Client: The target is a START-like domain-containing protein from Spirosomataceae.

Target sequence: MTKHKFVTEFPFKTSPKVLFNYINSAGGLQQWFANHVSIDSDQNYIFEWDETLHKATHVSRPGKSARFDFLDADEGNSLEFKLILGELDGSTYLRISDTSDNDDDDELQDLWEGLISDLKDIVGG

Starting binder: SITEEDIAKAVALVKEQLPPEQAKKAEAFAEKLRDALIDFIKENGGKVSVNMLFDEAEDQLYYNGFNTPNFSAKAAVAEAKKKFEEYLQ

Computed backbone of the complex, before any changes:
Amino acid sequence: MTKHKFVTEFPFKTSPKVLFNYINSAGGLQQWFANHVSIDSDQNYIFEWDETLHKATHVSRPGKSARFDFLDADEGNSLEFKLILGELDGSTYLRISDTSDNDDDDELQDLWEGLISDLKDIVGG
Amino acid sequence: SITEEDIAKAVALVKEQLPPEQAKKAEAFAEKLRDALIDFIKENGGKVSVNMLFDEAEDQLYYNGFNTPNFSAKAAVAEAKKKFEEYLQ
Repeated sequence: MTKHKFVTEFPFKTSPKVLFNYINSAGGLQQWFANHVSIDSDQNYIFEWDETLHKATHVSRPGKSARFDFLDADEGNSLEFKLILGELDGSTYLRISDTSDNDDDDELQDLWEGLISDLKDIVGG
Repeated sequence: SITEEDIAKAVALVKEQLPPEQAKKAEAFAEKLRDALIDFIKENGGKVSVNMLFDEAEDQLYYNGFNTPNFSAKAAVAEAKKKFEEYLQ
């Protein structure tokens, strides 16, 4: 039952402070990442895709990164969002680490490109 | 380049900074940290600076509950990194 870790990066023109709000809150994630996002009484995040609910724990490094470890049927799956300042160009990069059963890197890249396109439309690039 | 021996040293230095009253938790974390740093190096094609290595270690401290009002992950990693840089000389 070996999970596959997929890692990709995207440049953003917006500040890390603005971008962090969209990767580390239910309201922010709901705008681009999932159809609905809520937080339950145990402080777990509940993501809805295609009418199916997925629960994850949440830990963050303020202003830097957010990590979600999925529970129950999704156990072993995880997401990490990390903000990186580009040394040469001063751009903010969002590094995404997506651990799941999906080992098709081309499919995963296409999926993340679509989601990130939506996020870029929201934050202005 | 960063060797397996270097990774083991970095892990030991981070573990040294952890609260002594949490020795069992610290030992389990050290194994996770080693695996995470090895994976991190692979993900970056072996091109990992000391700064990048210890920034990843700081993330791992946060994710594993080693940042509290009485224990700073940032300060712990900074001290471990300083000692690691001395070890490399």

Consultant: All structures and binding changes here are computed predictions, with nothing measured.

Client: What does Y62L+Y63R do to the binder?

Consultant: Predicted binding is reduced, and no reliable pose emerges. Both tyrosines sit on binder helix 3. Y62 rests against target R61 and P62, while Y63 lies over target V59, R67 and E80 and hydrogen-bonds to S65 and E80. Losing either ring could be responsible.

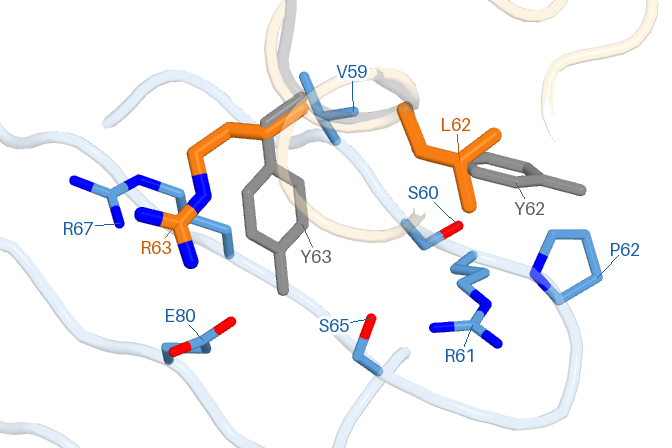
Y62L+Y63R overlaid on the earlier pose near target R61, P62, R67 and E80, with old side chains gray, new ones orange and target residues blue. Dashes in these pictures mark polar contacts in a single prediction; the text goes by what most predictions agree on, which may be fewer bonds.

Client: How about E43W+Y62Q?

Consultant: This variant is predicted to bind worse, with an uncertain placement. E43, on binder helix 2, touches target V7 and forms a salt bridge with K5. Tryptophan cannot supply that charge, and glutamine removes the ring at 62.

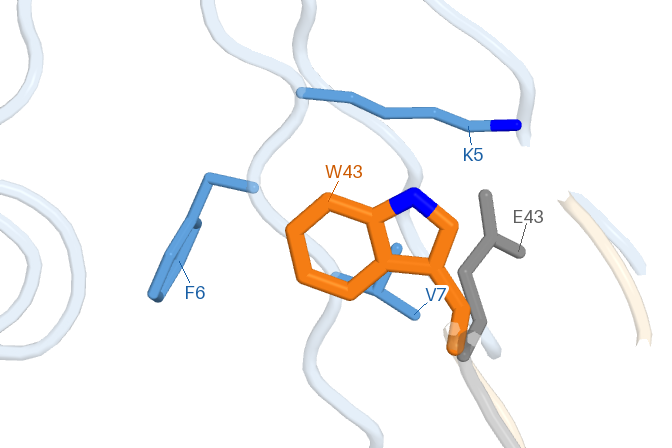
E43W overlaid on the earlier pose, beside target K5 and V7.

Client: And E43R+E58V?

Consultant: The pair is predicted to be harmful, leaving no convincing pose. Arginine would put a positive charge beside target K5, while valine gives up the salt bridge from E58, on binder helix 3, to target R61.

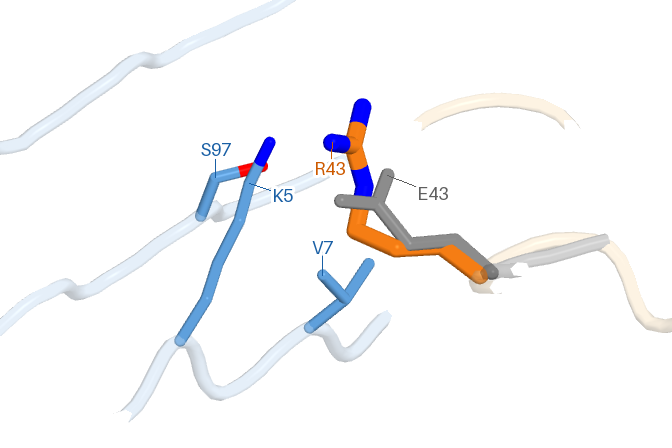
E43R overlaid on the earlier pose, near target K5, V7 and S97.

Client: What happens with Y62F+Y63Q?

Consultant: It is predicted to destabilize the complex, and the docking becomes unreliable. Phenylalanine keeps a ring for target R61 and P62, so I suspect glutamine, which cannot cover the target's strands as Y63 does. The pairing leaves that unproven.

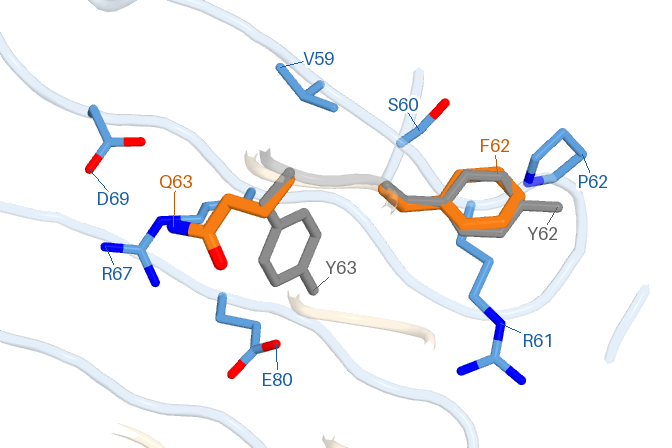
Y62F+Y63Q overlaid on the earlier pose, around target V59, R61, P62, R67 and E80.

Client: What about E43A+D55L?

Consultant: Predicted binding is reduced, without a dependable pose. D55, on binder helix 3, pairs with target R61 and K82 and also makes a backbone hydrogen bond with R61. With E43 gone too, the binder loses two acids facing positive charges.

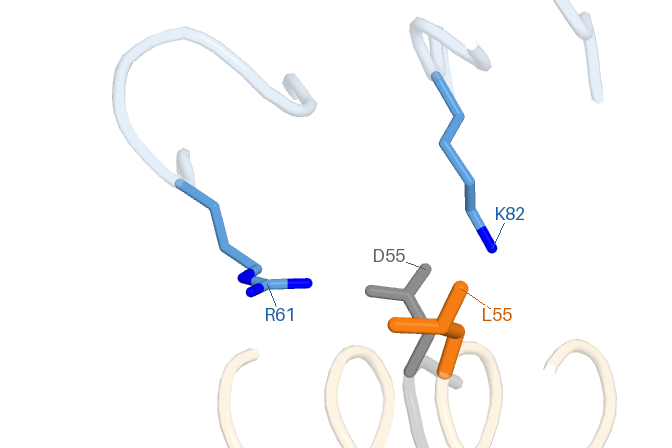
D55L with target R61 and K82.

Client: How does D59Q+Y63K fare?

Consultant: It is predicted to bind worse and finds no clear position. Binder D59, on helix 3, forms salt bridges with target R61 and K82 and a hydrogen bond with S65, though it sits near the like-charged E80. Glutamine drops that charge while lysine removes the ring at 63, so the effects are entangled.

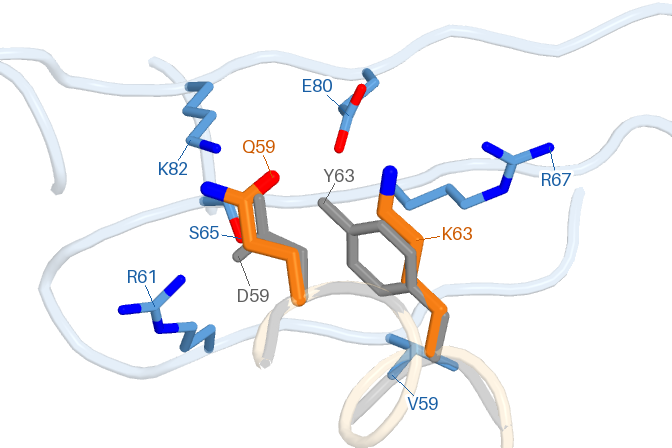
D59Q+Y63K overlaid on the earlier pose, near target R61, S65, R67, E80 and K82.

Client: And Y63E alone?

Consultant: That mutation is predicted to be harmful, with no trustworthy pose. Glutamate could in principle pair with target R67, but it would also approach E80. The tyrosine's broad ring and hydroxyl probably suit this mixed surface better.

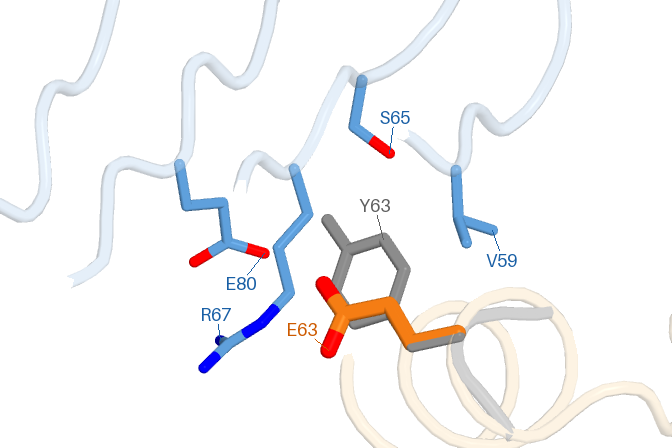
Y63E overlaid on the earlier pose, facing target V59, S65, R67 and E80.

Client: What does E58Y give?

Consultant: Predicted binding is reduced, and the binder's placement is doubtful. Tyrosine can stack on an arginine but cannot replace the salt bridge to target R61, which suggests that charge matters here.

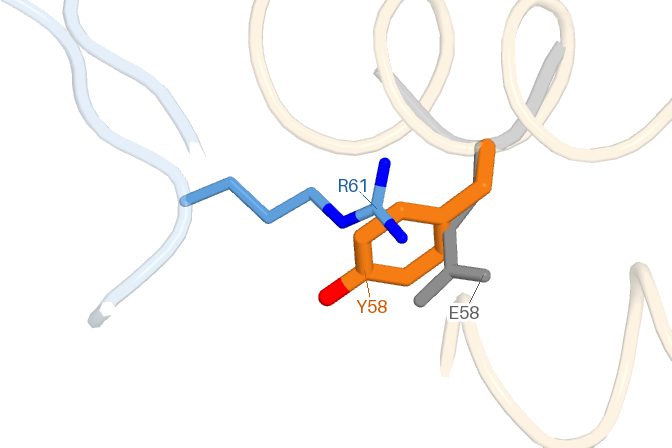
E58Y overlaid on the earlier pose, next to target R61.

Client: What about E43R+Y62L?

Consultant: Together they are predicted to destabilize the complex, leaving the pose unresolved. The charge facing target K5 is reversed, and the ring against R61 and P62 is lost. Neither mutation appears alone, so the blame cannot be divided.

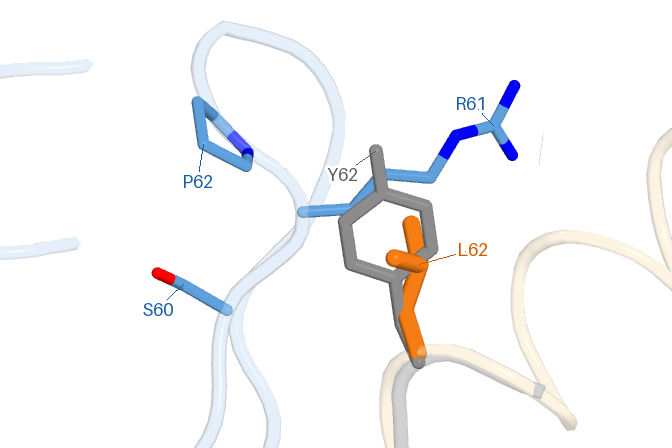
Y62L overlaid on the earlier pose, beside target S60, R61 and P62.

Client: And D59S+Y62F?

Consultant: Predicted binding is improved, and this becomes the running best. Binder F62 keeps the contacts with target R61 and P62, so the hydroxyl seems dispensable. S59 trades the aspartate's salt bridges and its bond to target S65 for a hydrogen bond to R61. Relief from repulsion by target E80 may outweigh those losses, though either mutation could supply the gain.

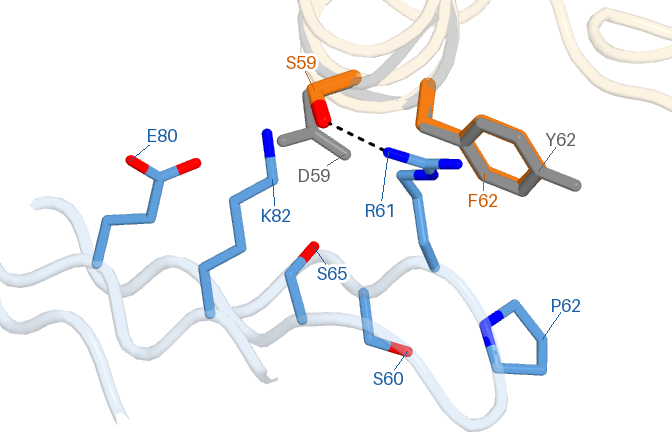
D59S+Y62F among target R61, P62, S65, E80 and K82.

Client: What does S59T do on that background?

Consultant: It is predicted to bind far better and takes over as the running best. Threonine keeps the hydrogen bond to target R61. Elsewhere, binder Y63 gains contact with target S60, while binder D55 loses its salt bridge to K82. The added methyl group may settle the helix differently, but these contacts do not fully explain so large a gain.

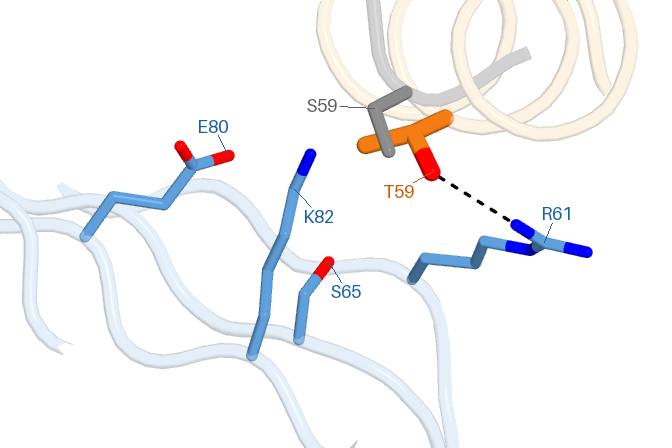
S59T with target R61, S65, E80 and K82.

Client: How about E43D+N44S?

Consultant: The pair is predicted to be helpful and joins the running best. On binder helix 2, D43 retains the salt bridge to target K5 and the contact with V7, and S44 hydrogen-bonds to target R95 as N44 does. Shorter side chains may fit more neatly, but the unchanged contacts offer no clear reason.

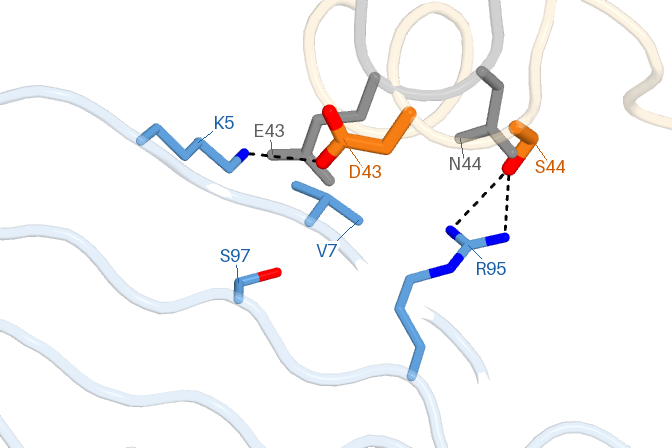
E43D+N44S near target K5, V7, R95 and S97.

Client: And D43E+Y63L?

Consultant: Predicted binding is sharply reduced, with no credible pose. Glutamate at 43 already works in earlier designs, so leucine is the likelier cause. It lacks the flat ring and the hydroxyl that bonds to target S65 and E80.

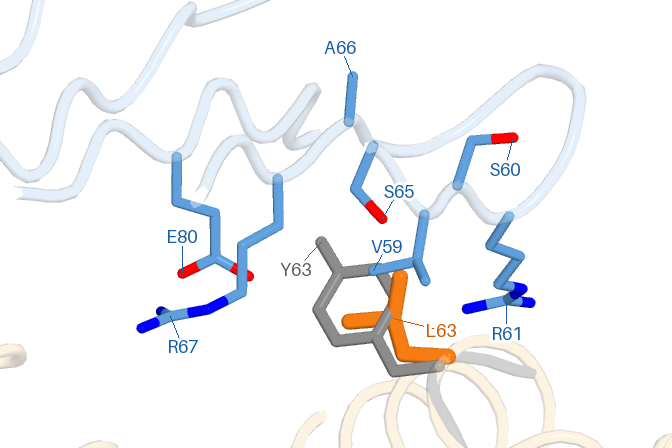
Y63L overlaid on the earlier pose, near target V59, S60, S65, R67 and E80.

Client: What happens with E58S?

Consultant: The variant is predicted to bind much worse, and its docking is uncertain. Serine is short and neutral, so it probably loses both the packing and the salt bridge with target R61.

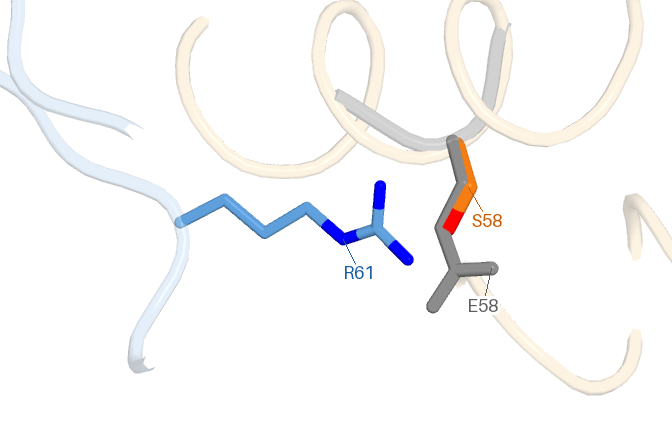
E58S overlaid on the earlier pose, beside target R61.

Client: What about S44T+E56D?

Consultant: These conservative mutations are predicted to be very harmful, and no firm pose remains. E56, on binder helix 3, reaches target K82 despite lying near E80, and aspartate may fall short. Alternatively, threonine's branch may disturb the hydrogen bond to target R95.

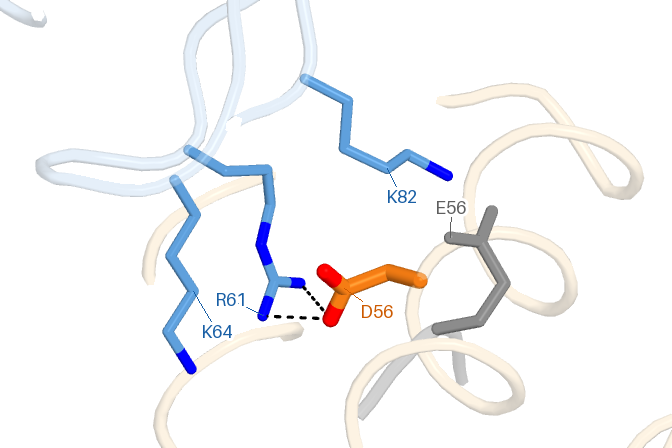
E56D with target R61, K64 and K82.

Client: And E58Q+F62L?

Consultant: They are predicted to destabilize the complex strongly, with the binder no longer reliably placed. Glutamine keeps the length without the charge, and leucine stays hydrophobic without the ring. Both could loosen the hold on target R61.

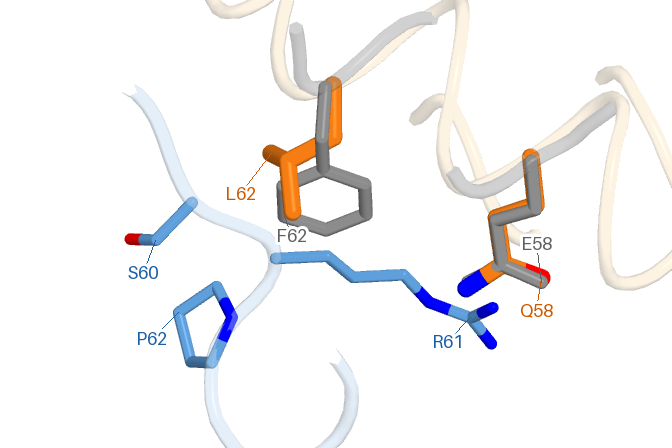
E58Q+F62L overlaid on the earlier pose, around target S60, R61 and P62.

Client: How does S44D fare?

Consultant: Predicted binding is reduced, even though the hydrogen bond to target R95 becomes a salt bridge. The contacts do not explain this. Perhaps a second acid beside binder D43 costs more than the pairing returns.

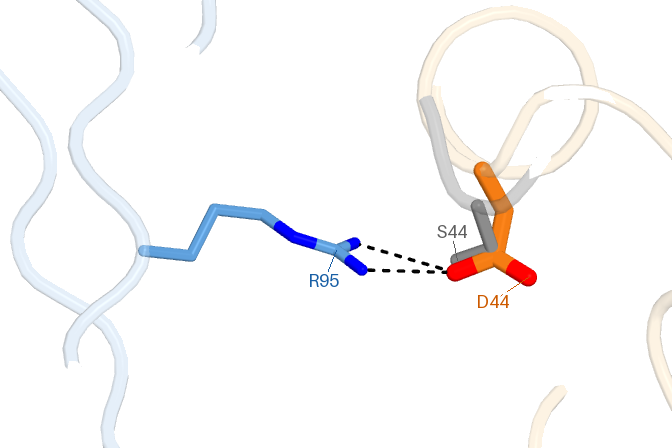
S44D facing target R95.

Client: What does E58V+F62W do?

Consultant: It is predicted to bind far worse, with no settled pose. Valine removes the salt bridge to target R61, and tryptophan may be too bulky beside P62. Single replacements of binder E58 already fare badly, so this says little about tryptophan.

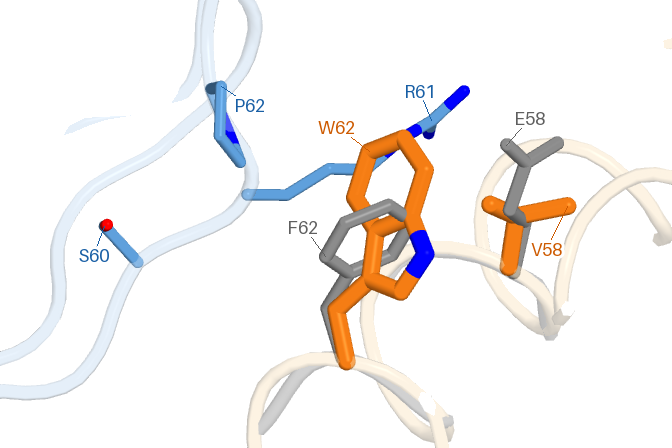
E58V+F62W overlaid on the earlier pose, near target S60, R61 and P62.

Client: And D39N+S44R?

Consultant: Predicted binding is greatly reduced. On binder helix 2, D39 only grazes target K5, and N39 makes no lasting contact. R44 replaces the hydrogen bond to target R95 with a nearby like charge, and binder D43 loses contact with target V7. Repulsion is a plausible cause, though D39N may contribute.

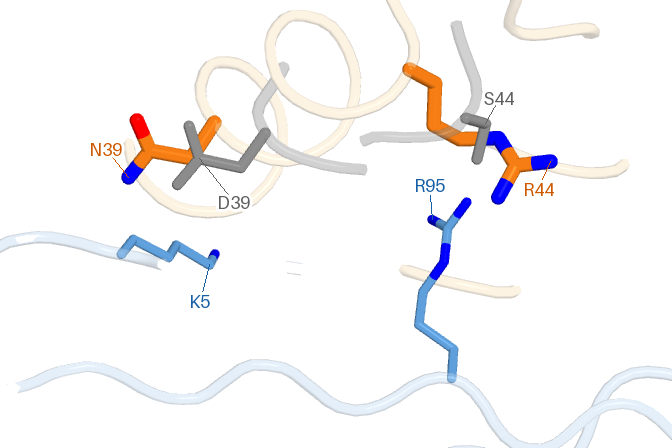
D39N+S44R with target K5 and R95.

Client: Which design comes out best overall?

Consultant: The one carrying E43D+N44S+D59T+Y62F. It is predicted to bind far better than the start, with a confidently modelled interface.

Its sequence is: SITEEDIAKAVALVKEQLPPEQAKKAEAFAEKLRDALIDFIKDSGGKVSVNMLFDEAETQLFYNGFNTPNFSAKAAVAEAKKKFEEYLQ

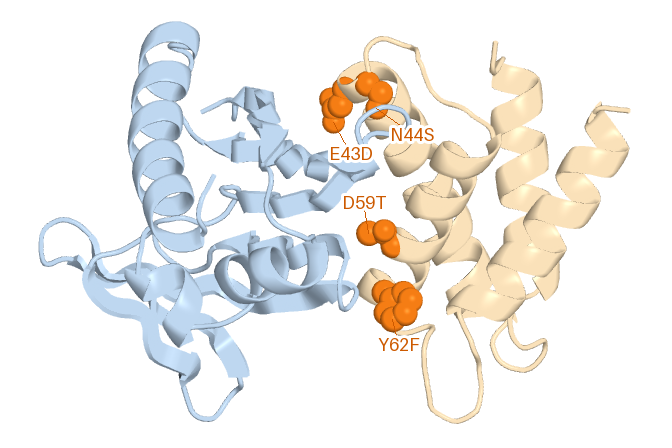
The whole final complex, with the target pale blue, the binder pale orange and side chains that differ from the start as orange spheres.

Client: So what does this target want from a binder?

Consultant: The predictions favor a helix 3 that surrounds target R61, with acids at binder positions 55 and 58, threonine at 59 and an aromatic ring at 62, which also covers target P62. Binder Y63 spans the target's strands and hydrogen-bonds to S65 and E80, while binder E56 reaches target K82. On helix 2, they favor an acid at 43 for target K5 and a small, neutral hydrogen-bonding residue at 44 for target R95.

The evidence is firmest for E58, T59 and Y63, where single mutations isolate an effect. The predictions argue against replacing E58 or Y63, putting positive charges opposite target K5 or R95, and adding an acid at 44. An extra salt bridge alone does not guarantee better predicted binding.